The starting design is a 67-residue minibinder that lies along the edge of its target, a DUF1232 domain-containing protein from Pseudomonadota.

Target sequence: MRIVFELEPDDLQRFREATARAVQRVACAEECDIIDGAKHALDQLPIGTAPGFVRRQLCEVQRLILMVEDEAWGLPREDREQVLQALAYFSDPEDMIPDHIEVIGLIDDAIMLALMLRRLRHTLEAYADFCAFRLALGPPPGDHAGRLAHAGALARQRQALHARMHERGRVESEEAAS

Starting binder: GVRMRLIMDFADGTYRLEATYWPADEPAPDPEDGDFLTRRYTFPLSDPDGFNDALVDSLEEWMRLNQ

Modelled complex:
Amino acid sequence: MRIVFELEPDDLQRFREATARAVQRVACAEECDIIDGAKHALDQLPIGTAPGFVRRQLCEVQRLILMVEDEAWGLPREDREQVLQALAYFSDPEDMIPDHIEVIGLIDDAIMLALMLRRLRHTLEAYADFCAFRLALGPPPGDHAGRLAHAGALARQRQALHARMHERGRVESEEAAS
Amino acid sequence: GVRMRLIMDFADGTYRLEATYWPADEPAPDPEDGDFLTRRYTFPLSDPDGFNDALVDSLEEWMRLNQ
């Protein structure tokens, strides 16, 4: 079995239009509606039978949802807007390449998601490290001083990881521009 | 212009990425036409991350060249 997908020059306009709709939804809709729409769209997809490349992107969408809802992580506003744009794009009912709803129809979504997720990879890496740190730190102790130290450790790690993801994103953007 | 082809070949066990280039004032060539520059990349199906990275790099170029 062999799946072939083609991108012709005139497909660029359809990608631009889909991206513009996602940006407009983020500007106009409530965040909870965007997040819920992405959850609903994801629940309807056959992740277990998707090709490895497609499944990779869908798993990353699941991670975006977890990250954007994690209040302890406190995703900064600009990073939050980029996450919401990817989720709005993913849940957009209009197909960019009107071919199908099944696995083949997922390939055009997976392609554009891969591009959006590249911009977010340093943020997702930082979040994964935060989650690992939080797990290793364990639950807060019962005493007041212990709870303050636990909260302080999380806050310091969060601040360091936010700084790391923004610095790596800045360096990557400067290399692309040069 | 530039055309990209993404191929998931489960019989061969590969992901393939092809980029075909032609002059801006000419129509898109037939896929079987061998007269145009075609860059090809091949990855095993066990390496979706390698395919993803090559795809995104190629997509950024495809978008830039078809503006």

The binder's first strand pairs with the target's N-terminal strand, with backbone hydrogen bonds from binder Met4, Leu6, Met8 and Phe10 to target Leu7, Phe5, Ile3 and Met1, respectively. Its helix covers a nonpolar patch around target Phe53, Ile111 and Leu115 and forms salt bridges to target Arg56 and Arg118.

All structures and outcomes here come from computation, and no affinity has been measured. Each design is compared with the parent, the best design up to that point, and every replacement is in the binder.

## Design 1

Q: Met8 packs against target Pro51, Phe53 and Ile107, while Pro31 only grazes target Glu6. What do M8D and P31T do?

A: They give a much poorer predicted binder. The strand slips two residues, so Asp8 pairs with target Met1, and Thr31 has no steady contact. A charge probably cannot settle in the nonpolar site that held methionine.

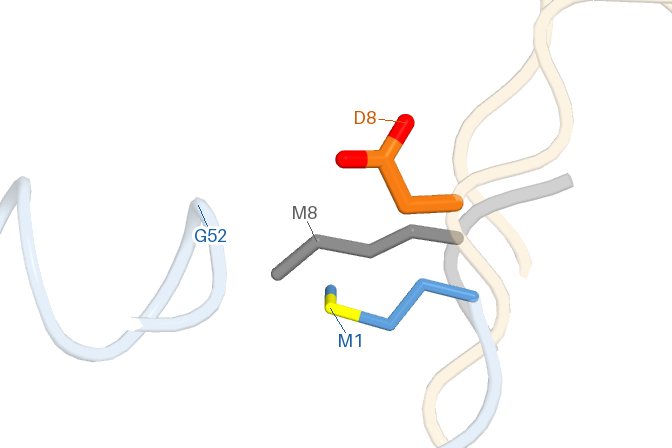
M8D near target Met1 and Gly52, with the old binder laid onto the new pose; old side chains are gray, new ones orange and target residues blue. Dashes in these pictures mark polar contacts in a single prediction; a bond that most other predictions lack is treated as absent in the text.

## Design 2

Q: Met4 bonds to target Leu7 through its backbone, and Val56 rests on target Ala114, Leu115 and Arg118. How does a design with M4L and V56A fare?

A: It is a better predicted binder and becomes the parent. Leu4 keeps the backbone bond and adds packing against target Leu7, while Ala56 touches only target Arg118. The added nonpolar contact may help, or the smaller alanine may let the helix settle differently.

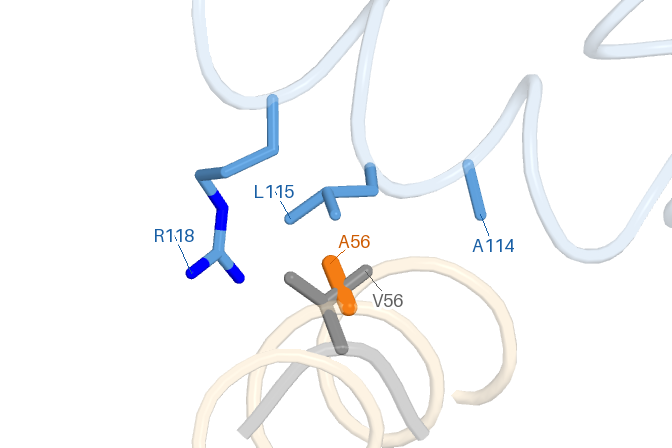
V56A beside target Ala114, Leu115 and Arg118.

## Design 3

Q: Leu4 packs on target Leu7. Arg5 forms a salt bridge with target Glu6 but sits near target Arg2, a like charge. What follows from L4M and R5E?

A: A poorer predicted binder results. Glu5 bridges to target Arg2, and Met4 now pairs with target Phe5 and touches Ile111. Reversing the charge may pull the strand out of its earlier register, since Met4 paired with target Leu7 in the starting design.

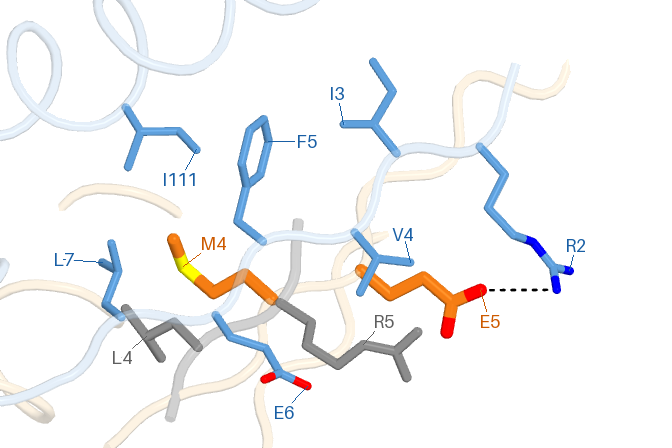
L4M and R5E along target Arg2 to Leu7, with Ile111 nearby.

## Design 4

Q: Tyr15 contacts target Gly52 and Phe53, Leu59 touches target Ile111, and Glu60 touches target Leu115. Trp62 spans target Leu7, Glu8, Asp11, Leu12 and Phe15. What happens with Y15L, L59I, E60N and W62I?

A: The design is a far poorer predicted binder, with no reliable placement on the target. Losing two aromatic side chains plausibly removes too much contact surface, though the four effects cannot be separated.

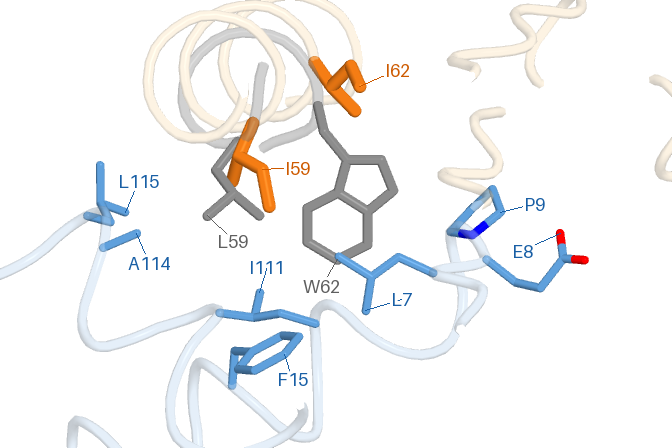
W62I and L59I, laid onto the parent's pose, near target Leu7, Phe15, Ile111 and Leu115.

## Design 5

Q: Phe10 packs against target Met1 and Ile3, and Met63 against target Leu12 and Leu115. What is the effect of F10Q and M63E?

A: Together they make a much poorer predicted binder. Gln10 loses target Ile3, and Glu63 loses target Leu12 while gaining a salt bridge to Arg119. That bridge apparently cannot repay the lost nonpolar packing.

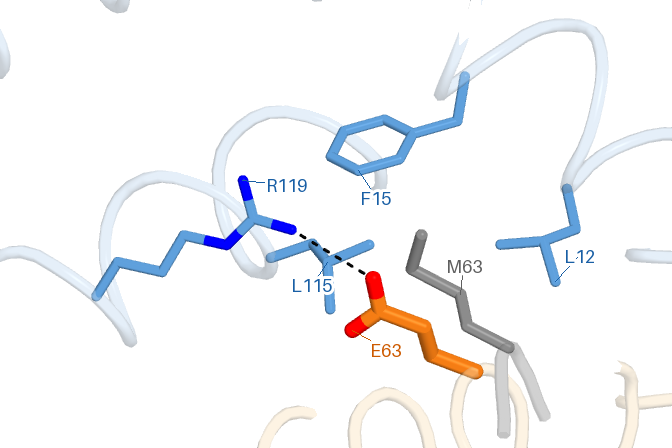
M63E among target Leu12, Phe15, Leu115 and Arg119.

## Design 6

Q: Leu6 touches target Ile111, and Met8 sits among target Ile3, Pro51, Phe53 and Ile107. Ala11 brushes target Met1, and Asp57 pairs with target Arg118. Where do L6E, M8F, A11L and D57S lead?

A: They lead to a far poorer predicted binder whose position is uncertain. Glutamate facing a nonpolar surface is a likely cause, and a rigid ring may fit badly where flexible methionine lay.

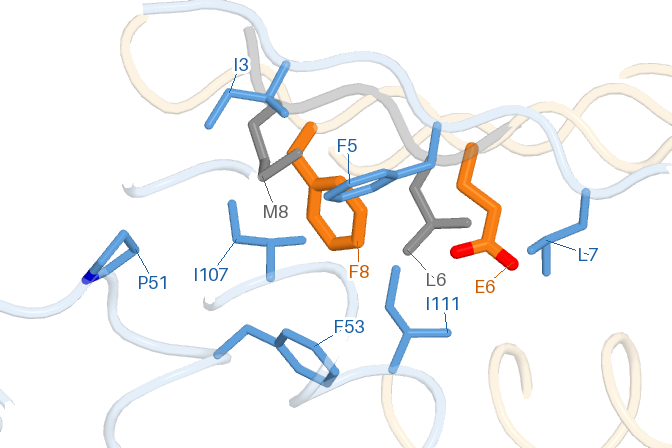
M8F and L6E near target Ile3, Phe5, Phe53, Ile107 and Ile111.

## Design 7

Q: Asp53 forms a salt bridge with target Arg118, and Leu55 touches target Ala114. How do D53Y and L55I compare?

A: Predicted binding is about the same, so the parent stays. Tyr53 lies against target Arg118 without the bridge, while Ile55 reaches target Phe53 and Ile111 as well as Ala114. Extra packing may offset the lost charge pair.

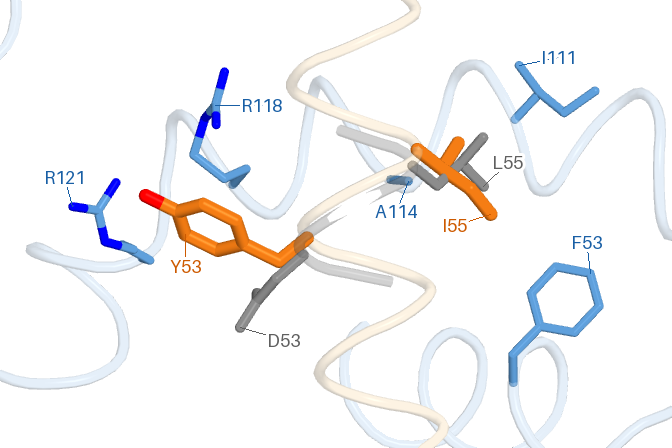
L55I and D53Y beside target Phe53, Ile111, Ala114, Arg118 and Arg121.

## Design 8

Q: Arg3 and Asp57 form salt bridges with target Glu8 and Arg118, respectively. Asp9 touches target Arg2, and Phe10 touches target Met1 and Ile3. What comes of R3E, D9G, F10G and D57G?

A: This is a much poorer predicted binder, and no dependable complex emerges. Glu3 would face a like charge, while the glycines remove side-chain contacts and probably loosen both strand and helix.

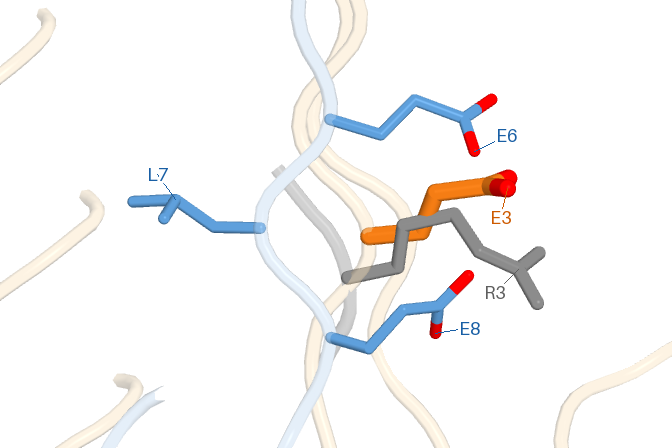
R3E, laid onto the parent's pose, near target Glu6, Leu7 and Glu8.

## Design 9

Q: Leu4 packs on target Leu7, Ile7 touches target Arg2 and Val4, and Arg16 lies near target Arg2. Trp62 reaches from target Leu7 to Phe15. What about L4M, I7V, R16Y and W62F?

A: The result is a far poorer predicted binder. Met4 and Val7 keep the same partners, and Tyr16 has no steady contact. Phe62 gains target Pro9 but loses Asp11 and Phe15. The smaller ring may fill this site less well, although these modest contact changes do not fully explain so large a drop.

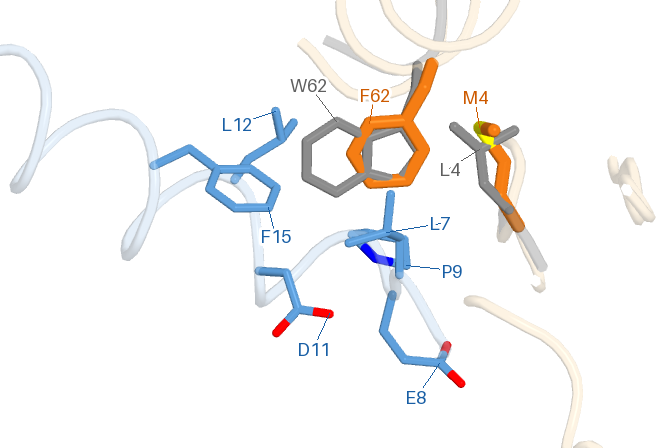
W62F and L4M near target Leu7, Pro9, Asp11, Leu12 and Phe15.

## Design 10

Q: Arg5 pairs with target Glu6, while Leu6 bonds to the backbone of target Phe5 and packs on Ile111. What do R5K and L6P produce?

A: They produce a much poorer predicted binder with no trustworthy pose. Lysine keeps the positive charge, so proline is the likelier cause: it lacks the backbone NH used in strand pairing.

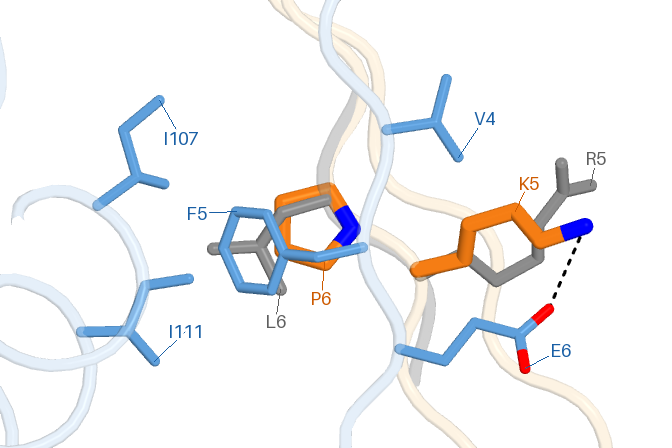
L6P and R5K near target Val4, Phe5, Glu6 and Ile111.

## Design 11

Q: Arg5 pairs with target Glu6, Leu6 touches target Ile111, Arg16 sits near target Arg2, and Leu55 touches target Ala114. How does the combination R5W, L6V, R16G and L55M do?

A: It is a poorer predicted binder. Trp5 rests on target Val4 without a salt bridge, and Val6 keeps its backbone bond but no longer reaches target Ile111. Gly16 has no steady contact, while Met55 adds target Phe53. Losses along the strand may outweigh that gain.

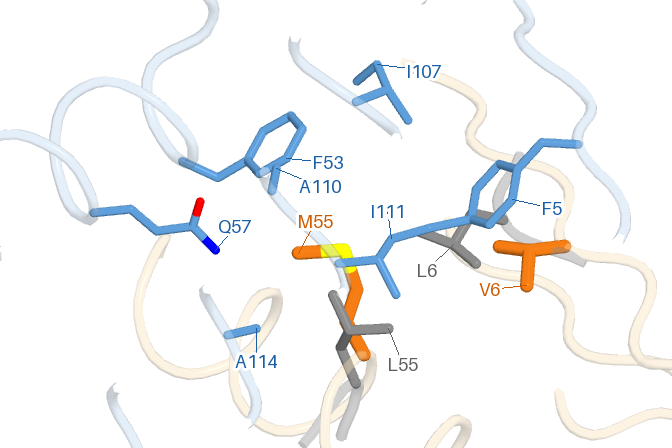
L55M and L6V near target Phe5, Phe53, Ile111 and Ala114.

## Design 12

Q: Arg5 lies near both Glu6 and Arg2 of the target, and Pro48 packs on target Gly52, Phe53 and Arg56. Leu45 and Ser46, in a loop, have no steady target contact. What changes with R5K, L45E, S46D and P48A?

A: The design is a better predicted binder and takes over as parent. Lys5 packs on target Val4 and Glu6, with neither the salt bridge nor the close approach to Arg2. Ala48 keeps only target Arg56, and Glu45 and Asp46 stay clear of the target. Reduced repulsion or a slightly reseated helix could help, but the contacts give no clear explanation.

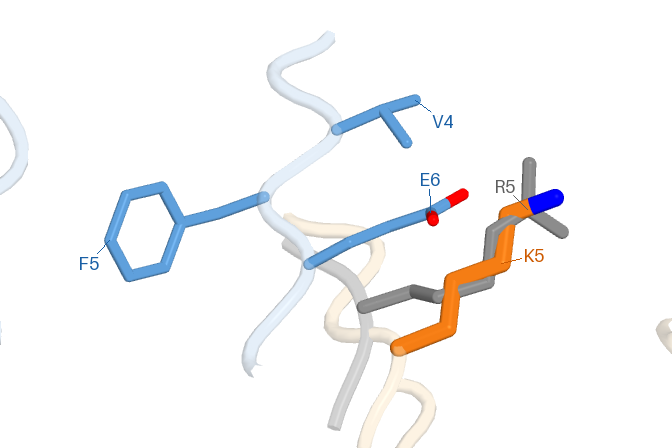
R5K beside target Val4, Phe5 and Glu6.

## Design 13

Q: Leu59 now packs against target Ile111, Met112 and Leu115, and Gln67 just grazes target Arg16. What do L59E and Q67D bring?

A: They yield a far poorer predicted binder that cannot be placed with confidence. Burying a carboxylate among three nonpolar side chains probably matters more than changing the binder's tip.

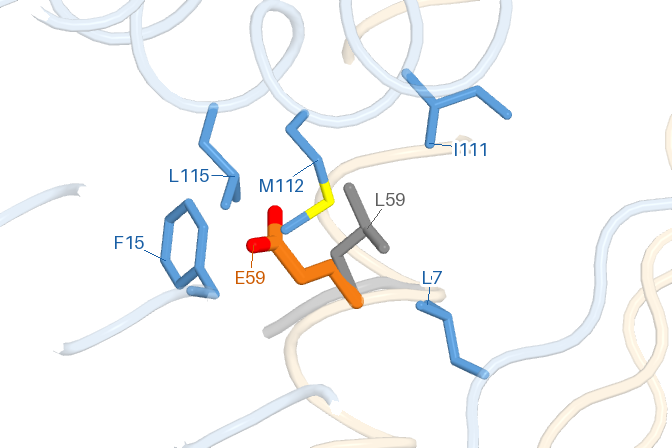
L59E, laid onto the parent's pose, facing target Ile111, Met112 and Leu115.

## Design 14

Q: Asp57 and Glu60 both pair with target Arg118. Leu59 fills the patch at target Ile111, and Trp62 contacts target Leu7, Asp11 and Leu12. What follows D57W, L59M, E60D and W62H?

A: A much poorer predicted binder follows, without a reliable pose. Trp57 cannot form a salt bridge, Asp60 has a shorter reach, and His62 is smaller and more polar than tryptophan. Any of these, or the altered shape at 59, could contribute.

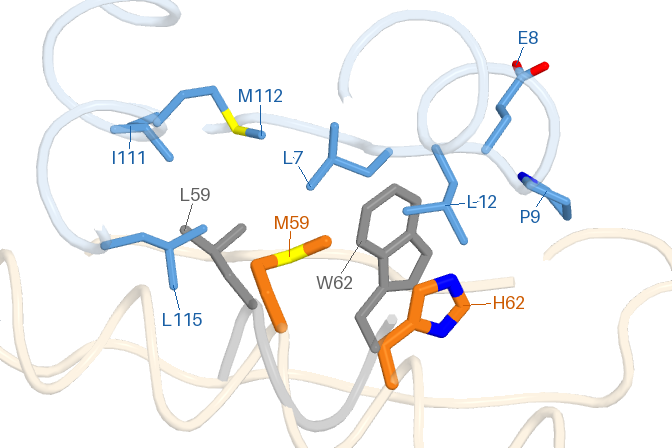
L59M and W62H, laid onto the parent's pose, near target Leu7, Leu12, Ile111 and Leu115.

## Design 15

Q: Leu59 lies on target Ile111, Met112 and Leu115, and Gln67 is at the fringe of target Arg16. How do L59K and Q67E fare?

A: This too is a far poorer predicted binder with an uncertain placement. Together with design 13, it suggests that this patch rejects either charge, although position 67 turns acidic in both.

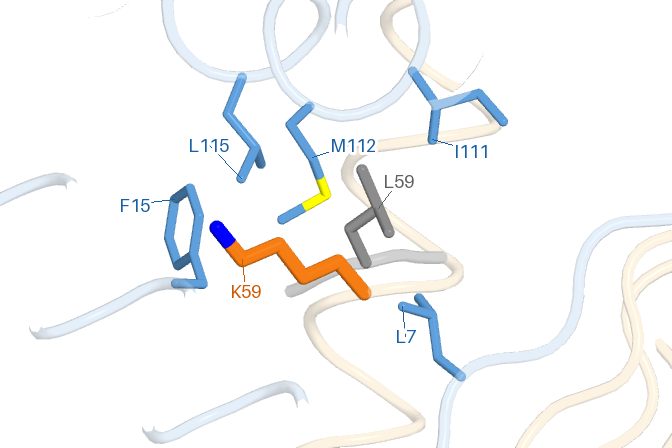
L59K, laid onto the parent's pose, facing target Ile111, Met112 and Leu115.

## What the target favors

Design 12 is the best overall and a better predicted binder than the start, with a confidently modelled interface. It carries M4L and V56A from design 2, plus R5K, L45E, S46D and P48A.

Final binder: GVRLKLIMDFADGTYRLEATYWPADEPAPDPEDGDFLTRRYTFPEDDADGFNDALADSLEEWMRLNQ

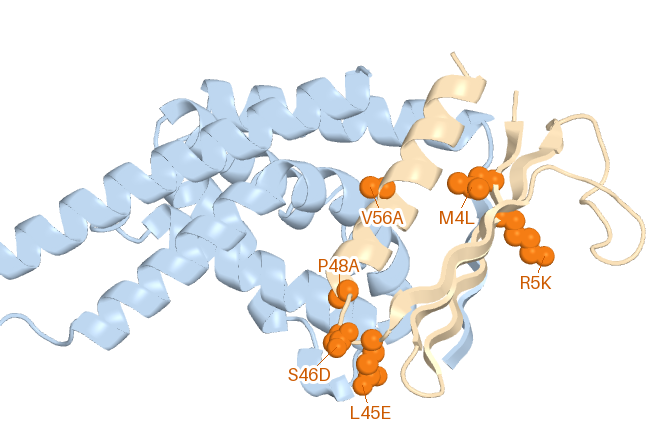
The whole final complex, with the target pale blue, the binder pale orange and side chains that differ from the start as orange spheres.

Because replacements always come in groups, preferences at single positions are inferences. The predictions favor a binder strand paired in register with target Met1 to Leu7, with nonpolar Leu4, Leu6, Met8 and Phe10, and lysine or arginine at 5 beside target Glu6.

On the binder's helix, they favor Leu59 against target Ile111, Met112 and Leu115, a large Trp62 over target Leu7 and Leu12, and nonpolar Met63 beside it. Small side chains suffice at 48 and 56, and leucine or isoleucine suits 55. Acidic Asp49, Asp57 and Glu60 complement target Arg56 and Arg118 at the rim, while the charge at binder position 53 appears dispensable.

The predictions disfavor proline or glycine in the pairing strand, acids at binder positions 3 and 5, a smaller side chain at 62, and charges at the nonpolar positions 6, 8, 59 and 63, even when a new salt bridge forms.